The target is a bacterial BrnT family toxin.

Target sequence: MKPPRQIFEFDAAKAASNLEKHGVSFAEAMTVFDDALSSTLPDDQRSNDELRFITVGMSSRQRLLFVVYTDTVSSIRIIGARLATATERKQYEET

Starting minibinder sequence: MSAASRGLLRNLPKDYRAMSPEERRIFAEIVRMVYREGASEEEIREFIRRNVAERDPEFAKFLVMLFSAELIRVFRAMQ

A model of the two together, with the target as the first chain:
């Protein structure tokens, strides 16, 4: 049984900055959450009441992304996204 | 990485959403112990035993499985 749907939030200025800096749109980053093979790890970033998570997964554009977000009861708030490194790709591909 | 560990990581966002505020606080503390304090698996198990196991035994079992030596290594490698 899977969750029925995800509701996404993000700061528009952060999305624009992320696209300029990393070449990854938050629209593309959202598609990583549809990857059944993705891996999620906790992140220990400071200054929020909600723990951040990192998901490494394949986007709809067939690129492996590293997506940072917070996960609340009602939504996923995307904070940043970039291409996965070689090390992160090895973790994703290891069986 | 074992299939069991991959399953734990895959379900982590859903499991986190199901945590109570108290459980989330405890979870975040253990994450800090792993990333900031270099806590060993043994130190984390002791923390769980002292602070969680009596009051919330099902959550304690989940934490022990998630913060295995294998997954601690994975968490630290993805930093």
């Amino acid at each position: 049984m899977k969750p029925p749907r995800q509701i996404f939030e993000f700061d528009a200025a952060k999305a624009a900055s992320n696209l300029e800096k990393h070449g990854v749109s938050f629209a593309e980053a959202m598609t990583v959450f549809d990857d059944a093979l993705s891996s999620t790890l906790p992140d220990d970033q400071r200054s929020n009441d909600e723990l951040r998570f990192i998901t490494v997964g394949m986007s709809s554009r067939q690129r492996l992304l590293f997506v940072v977000y917070t996960d609340t009861v009602s939504s996923i708030r995307i904070i940043g996204a970039r291409l996965a490194t070689a090390t992160e790709r090895k973790q994703y591909e290891e069986t | 990485m074992s299939a069991a560990s991959r399953g734990l990581l895959r379900n982590l966002p859903k499991d986190y959403r199901a945590m109570s505020p108290e459980e989330r606080r405890i979870f975040a503390e253990i994450v800090r112990m792993v990333y900031r304090e270099g806590a060993s698996e043994e130190e984390i198990r002791e923390f769980i035993r002292r602070n969680v196991a009596e009051r919330d035994p099902e959550f304690a079992k989940f934490l022990v499985m998630l913060f295995s030596a294998e997954l601690i290594r994975v968490f630290r490698a993805m930093q």

All structures and changes in binding described here are computed predictions, not measurements.

Round 1 applies M78K to the starting design, the first baseline. The binder's Met78, in a loop, lies against the target's Leu41, Glu88 and Gln91. Set against the baseline, the variant shows far inferior predicted binding. It has no reliable pose, possibly because a charged lysine suits the nonpolar Leu41 less well than methionine does.

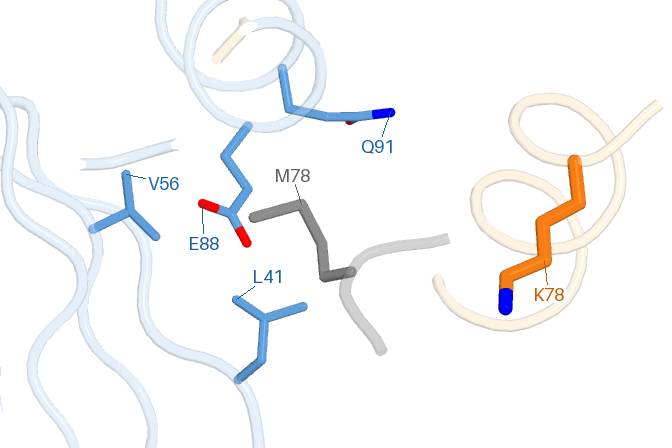
M78K overlaid on the baseline pose near target Leu41, Val56, Glu88 and Gln91, with the old side chain gray, the new one orange and target residues blue. The close-ups each come from a single predicted structure, whose polar contacts are dashed; the text follows the consensus of the predictions, so the two can differ.

Round 2 tests E23Q in the binder's second helix, where Glu23 has no consistent contact with the target. With this mutation, the modelled association seems to hold. Gln23 also makes no lasting contact, suggesting that this charge matters little. Binder Tyr35 no longer rests against target Pro42, but the baseline is kept in any case.

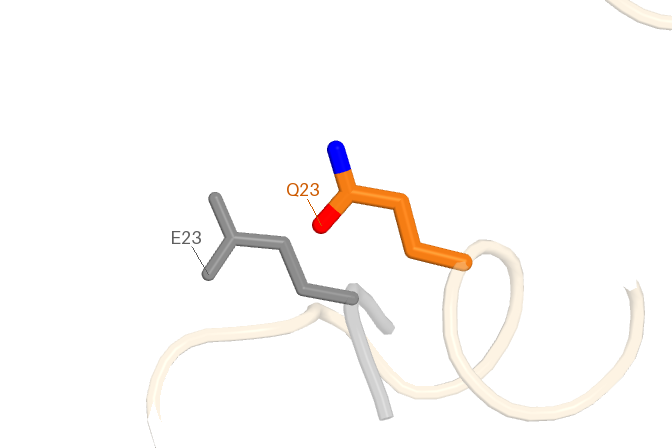
E23Q, with no target residue close enough to be drawn.

Round 3 tests L12Q in the binder's first helix, where Leu12 touches the target's Phe53. When the mutation is introduced, predicted binding declines sharply. The variant cannot be placed with confidence, and a polar amide is probably a poor substitute for leucine against an aromatic ring.

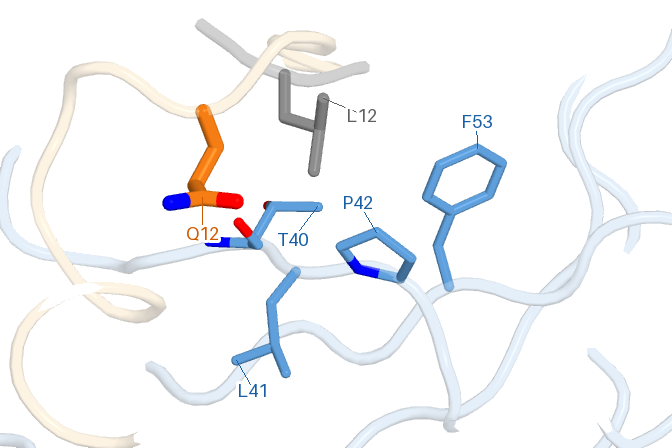
L12Q with target Thr40, Leu41, Pro42 and Phe53.

In round 4, L9Q replaces a first-helix leucine that only grazes the target's Thr40. The variant is predicted to bind much worse, and its position on the target is uncertain. So light a contact does not explain the loss, although leucine may help to support the binder's own fold.

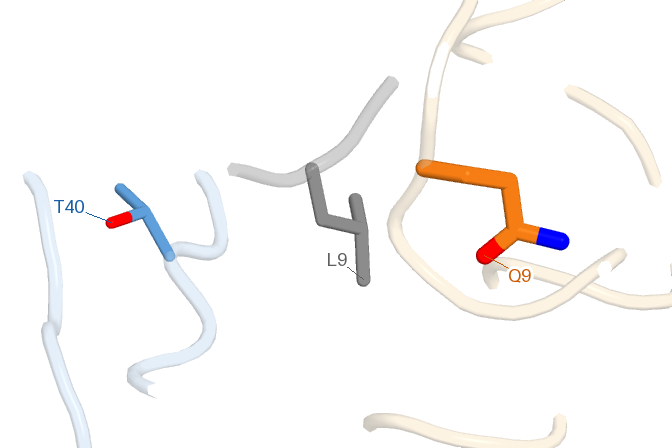
L9Q overlaid on the baseline pose beside target Thr40.

Round 5 introduces A28F in the second helix, where the binder's Ala28 just reaches the target's Leu51. The computed interaction suffers greatly. No dependable pose emerges, perhaps because the site has too little room for a ring.

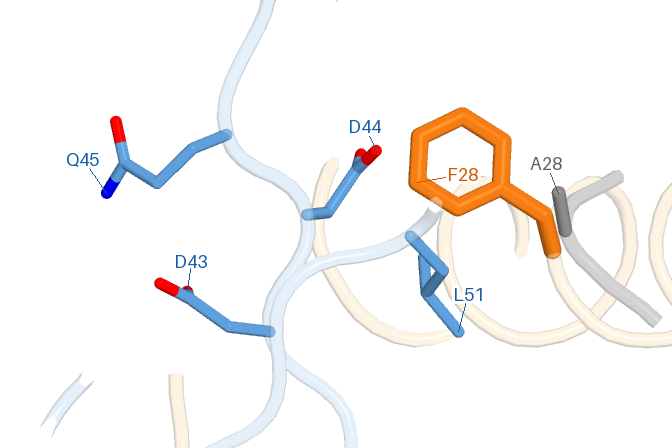
A28F overlaid on the baseline pose near target Asp43, Asp44, Gln45 and Leu51.

Round 6 returns to the binder's Leu9, at the edge of target Thr40, with L9K. The variant's predicted binding is far inferior to that of the baseline. As with glutamine, the pose is unresolved, which suggests that the position does not accept a polar end group, charged or neutral.

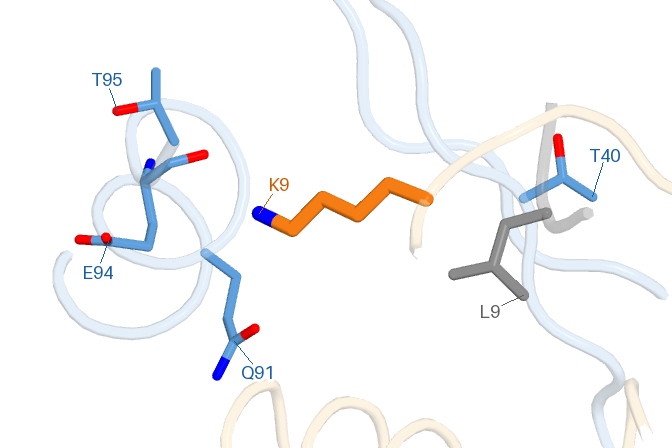
L9K overlaid on the baseline pose near target Thr40, Gln91, Glu94 and Thr95.

Round 7 tests A28Y, again replacing the binder alanine that brushes target Leu51. With this mutation, the modelled association seems to deteriorate severely, and no trustworthy arrangement is found. Tyrosine and phenylalanine fare alike, so their shared bulk is the likelier cause.

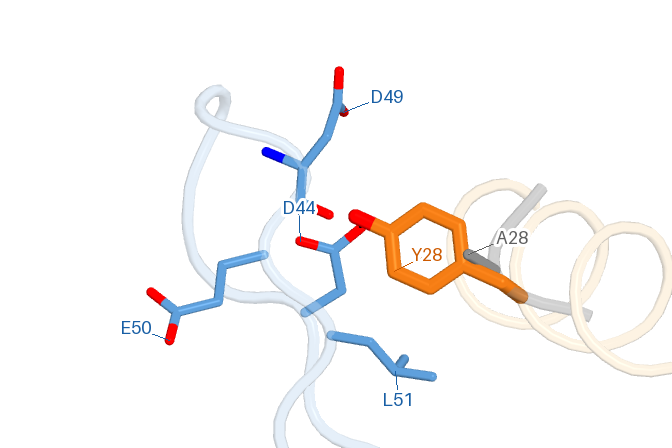
A28Y with target Asp44, Asp49, Glu50 and Leu51.

Round 8 tests Y16H in the first helix. The binder's Tyr16 lies against the target's Leu51 and Phe53 and hydrogen-bonds to the Leu51 backbone. When histidine is introduced, predicted binding falls steeply and the pose becomes uncertain. The smaller, more polar ring probably cannot reach as far or cover these nonpolar residues as well.

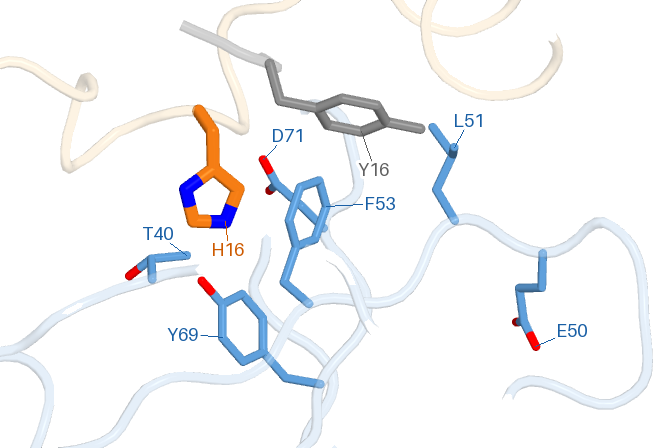
Y16H with target Thr40, Glu50, Leu51, Phe53, Tyr69 and Asp71.

In round 9, R32N replaces a second-helix arginine that has no persistent partner on the target. The variant is expected to bind much worse and has no well-defined pose. Direct contacts do not account for this, but the loss of positive charge or asparagine's weak preference for helices could contribute.

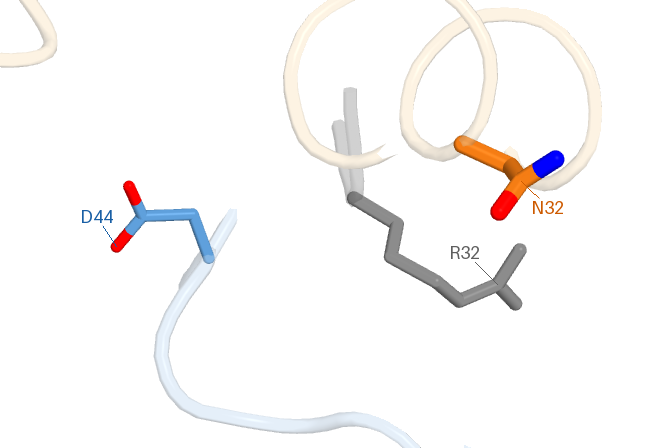
R32N with target Asp44.

Round 10 tests R6K in the first helix, where the binder's Arg6 touches the target's C-terminal Thr95. The predicted interaction benefits. Lys6 keeps that contact and adds hydrogen bonds to the backbone of Glu94 and Thr95, so its compact amino group may fit the end of the target chain better than arginine's broad guanidinium. Elsewhere, binder Arg17 gains contact with target Val73, and binder Met78 with target Phe66. The R6K variant becomes the baseline.

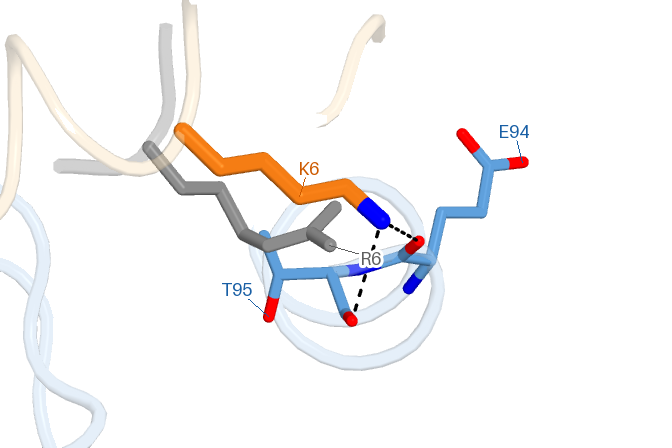
R6K with target Glu94 and Thr95.

Round 11 applies L9F to this baseline, in which the binder's Leu9 rests against target Ser39 and shares a main-chain hydrogen bond with Thr40. By comparison, the variant's computed binding is far inferior, and its placement is unreliable. Since glutamine and lysine also fare badly, the position seems to need leucine's shape as well as its nonpolar character.

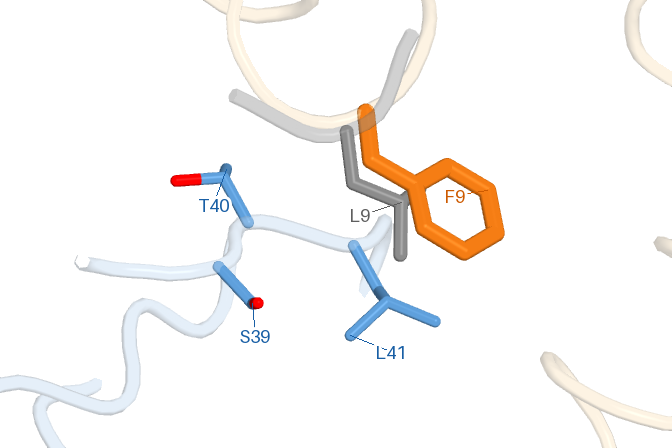
L9F with target Ser39, Thr40 and Leu41.

Round 12 tests L12E, with the binder's Leu12 now touching both Leu41 and Phe53 of the target. With this mutation, the predicted association seems to weaken drastically. No credible pose is obtained. As with glutamine, the likely cost is that of removing a polar group from water and setting it against a hydrophobic surface.

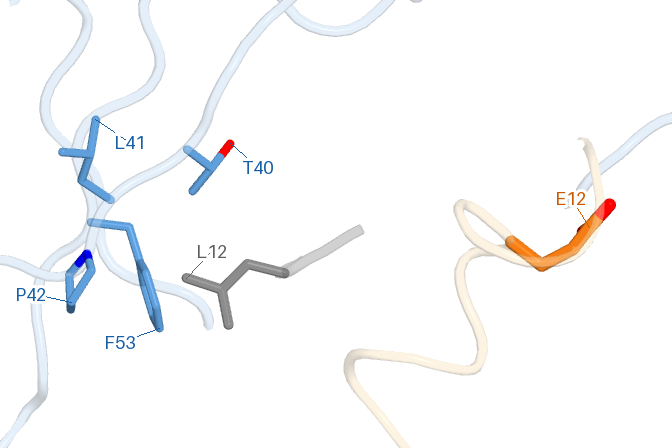
L12E overlaid on the baseline pose near target Thr40, Leu41, Pro42 and Phe53.

Round 13 tests R24H in the second helix, where the binder's Arg24 makes only marginal contact with target Val73. When histidine is introduced, modelled binding declines greatly and the complex is poorly defined. The Val73 contact offers little explanation. Arg24 forms a salt bridge with target Glu50 in the starting design, so its charge or reach may still matter.

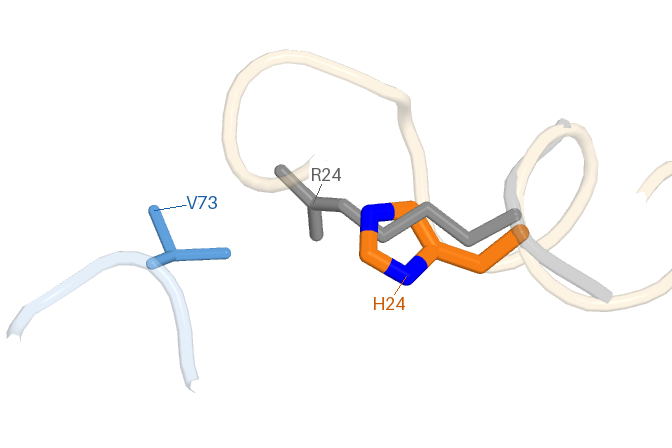
R24H overlaid on the baseline pose beside target Val73.

In round 14, R32E reverses the charge of the binder's Arg32, which still lacks a regular target contact. The variant is predicted to bind far worse and cannot be positioned reliably. Glutamate suits helices better than asparagine, yet both fare badly, so the common factor may be the loss of positive charge near the target's Asp44.

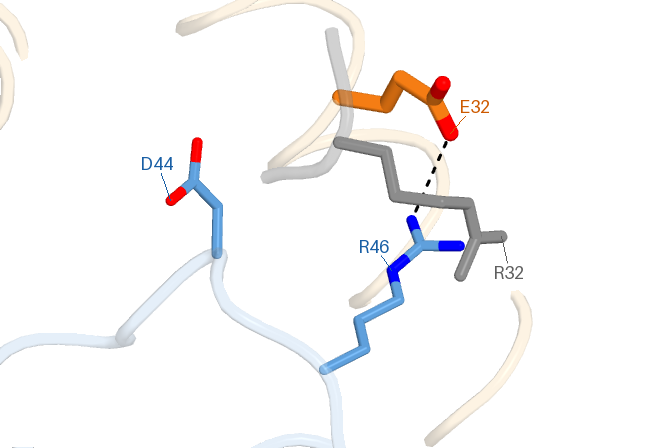
R32E with target Asp44 and Arg46.

Round 15 tests Y16E, replacing the binder tyrosine that lies against target Phe53 and Asp71 in this baseline. The computed interaction suffers heavily, and the pose is left in doubt. Like histidine, glutamate probably covers Phe53 less well than tyrosine, and it may also repel Asp71.

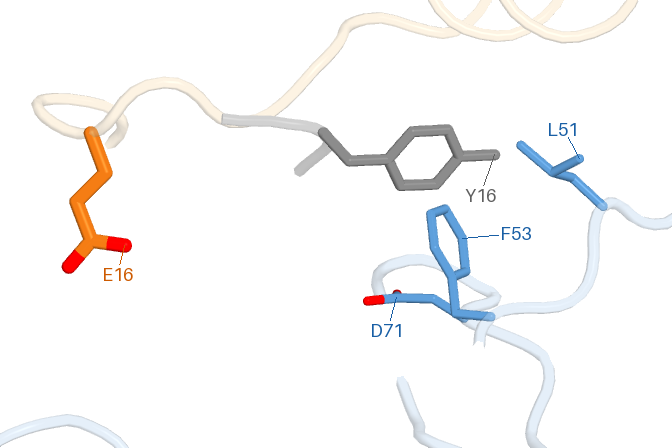
Y16E overlaid on the baseline pose near target Leu51, Phe53 and Asp71.

Round 16 introduces P13R in the first helix, where the binder's Pro13 touches target Thr40. Set against the baseline, the variant shows far superior predicted binding. Arg13 keeps the Thr40 contact, lies against target Phe33 and hydrogen-bonds to that residue's backbone, although binder Leu12 loses contact with target Phe53. The gain probably comes from arginine's reach, with a long stem for nonpolar contact and a tip that donates hydrogen bonds. Removing proline may also relax the helix. P13R joins R6K in the baseline.

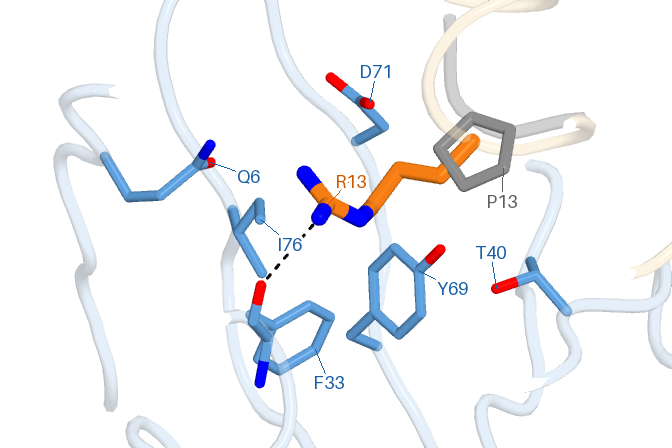
P13R with target Gln6, Phe33, Thr40, Tyr69, Asp71 and Ile76.

Round 17 tests R17H in the same helix. The binder's Arg17 lies against target Asp71, forms a salt bridge with it and hydrogen-bonds to the backbone of target Ser75. With this mutation, the modelled association seems to hold. His17 touches Asp71 and Val73 and hydrogen-bonds to Asp71, while binder Tyr16 loses its Asp71 contact. The new contacts apparently offset those lost, suggesting that the salt bridge is not essential. The baseline keeps Arg17.

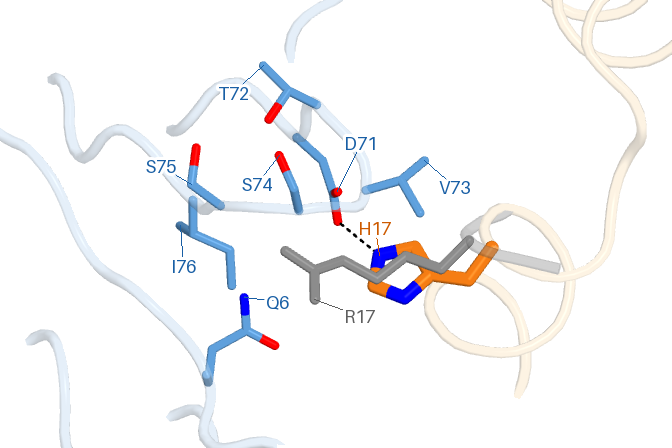
R17H with target Gln6, Asp71, Thr72, Val73, Ser74, Ser75 and Ile76.

The best design overall carries R6K and P13R. It has a confidently modelled interface and is predicted to bind far better than the starting design.

Final sequence: MSAASKGLLRNLRKDYRAMSPEERRIFAEIVRMVYREGASEEEIREFIRRNVAERDPEFAKFLVMLFSAELIRVFRAMQ

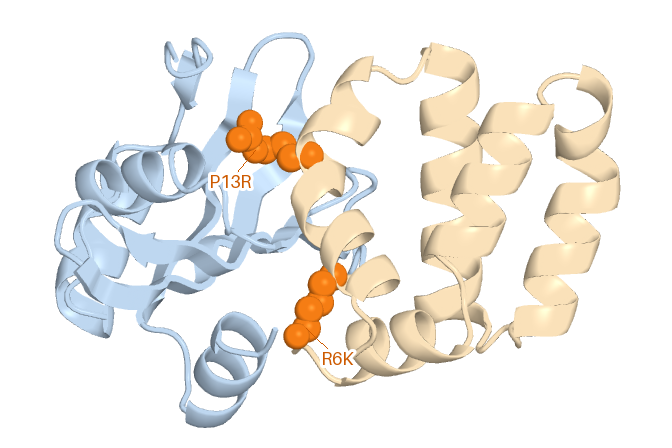
The final complex, with the target pale blue, the binder pale orange and the side chains that differ from the start shown as orange spheres.

For this target, the predictions favor nonpolar and aromatic side chains over the strand residues Ser39 to Pro42 and over Leu51 and Phe53. The binder supplies Leu9, Leu12, Tyr16 and Met78 here, together with the untested Phe27, Val31, Tyr35 and Phe75. Around this core, they favor long hydrogen-bond donors that reach the target's backbone: lysine at binder position 6 for the C-terminus, and arginine at position 13 for Phe33. Target Asp71 is served about equally by arginine or histidine at position 17, and target Asp44 pairs with the binder's untested Arg36. Position 23 accepts either glutamate or glutamine.

The predictions argue against polar or charged replacements at binder positions 9, 12 and 78, against trading Tyr16 for a smaller polar residue, and against aromatic rings at positions 9 and 28. They also favor keeping Arg24 and Arg32, even though these residues make little or no direct contact with the target.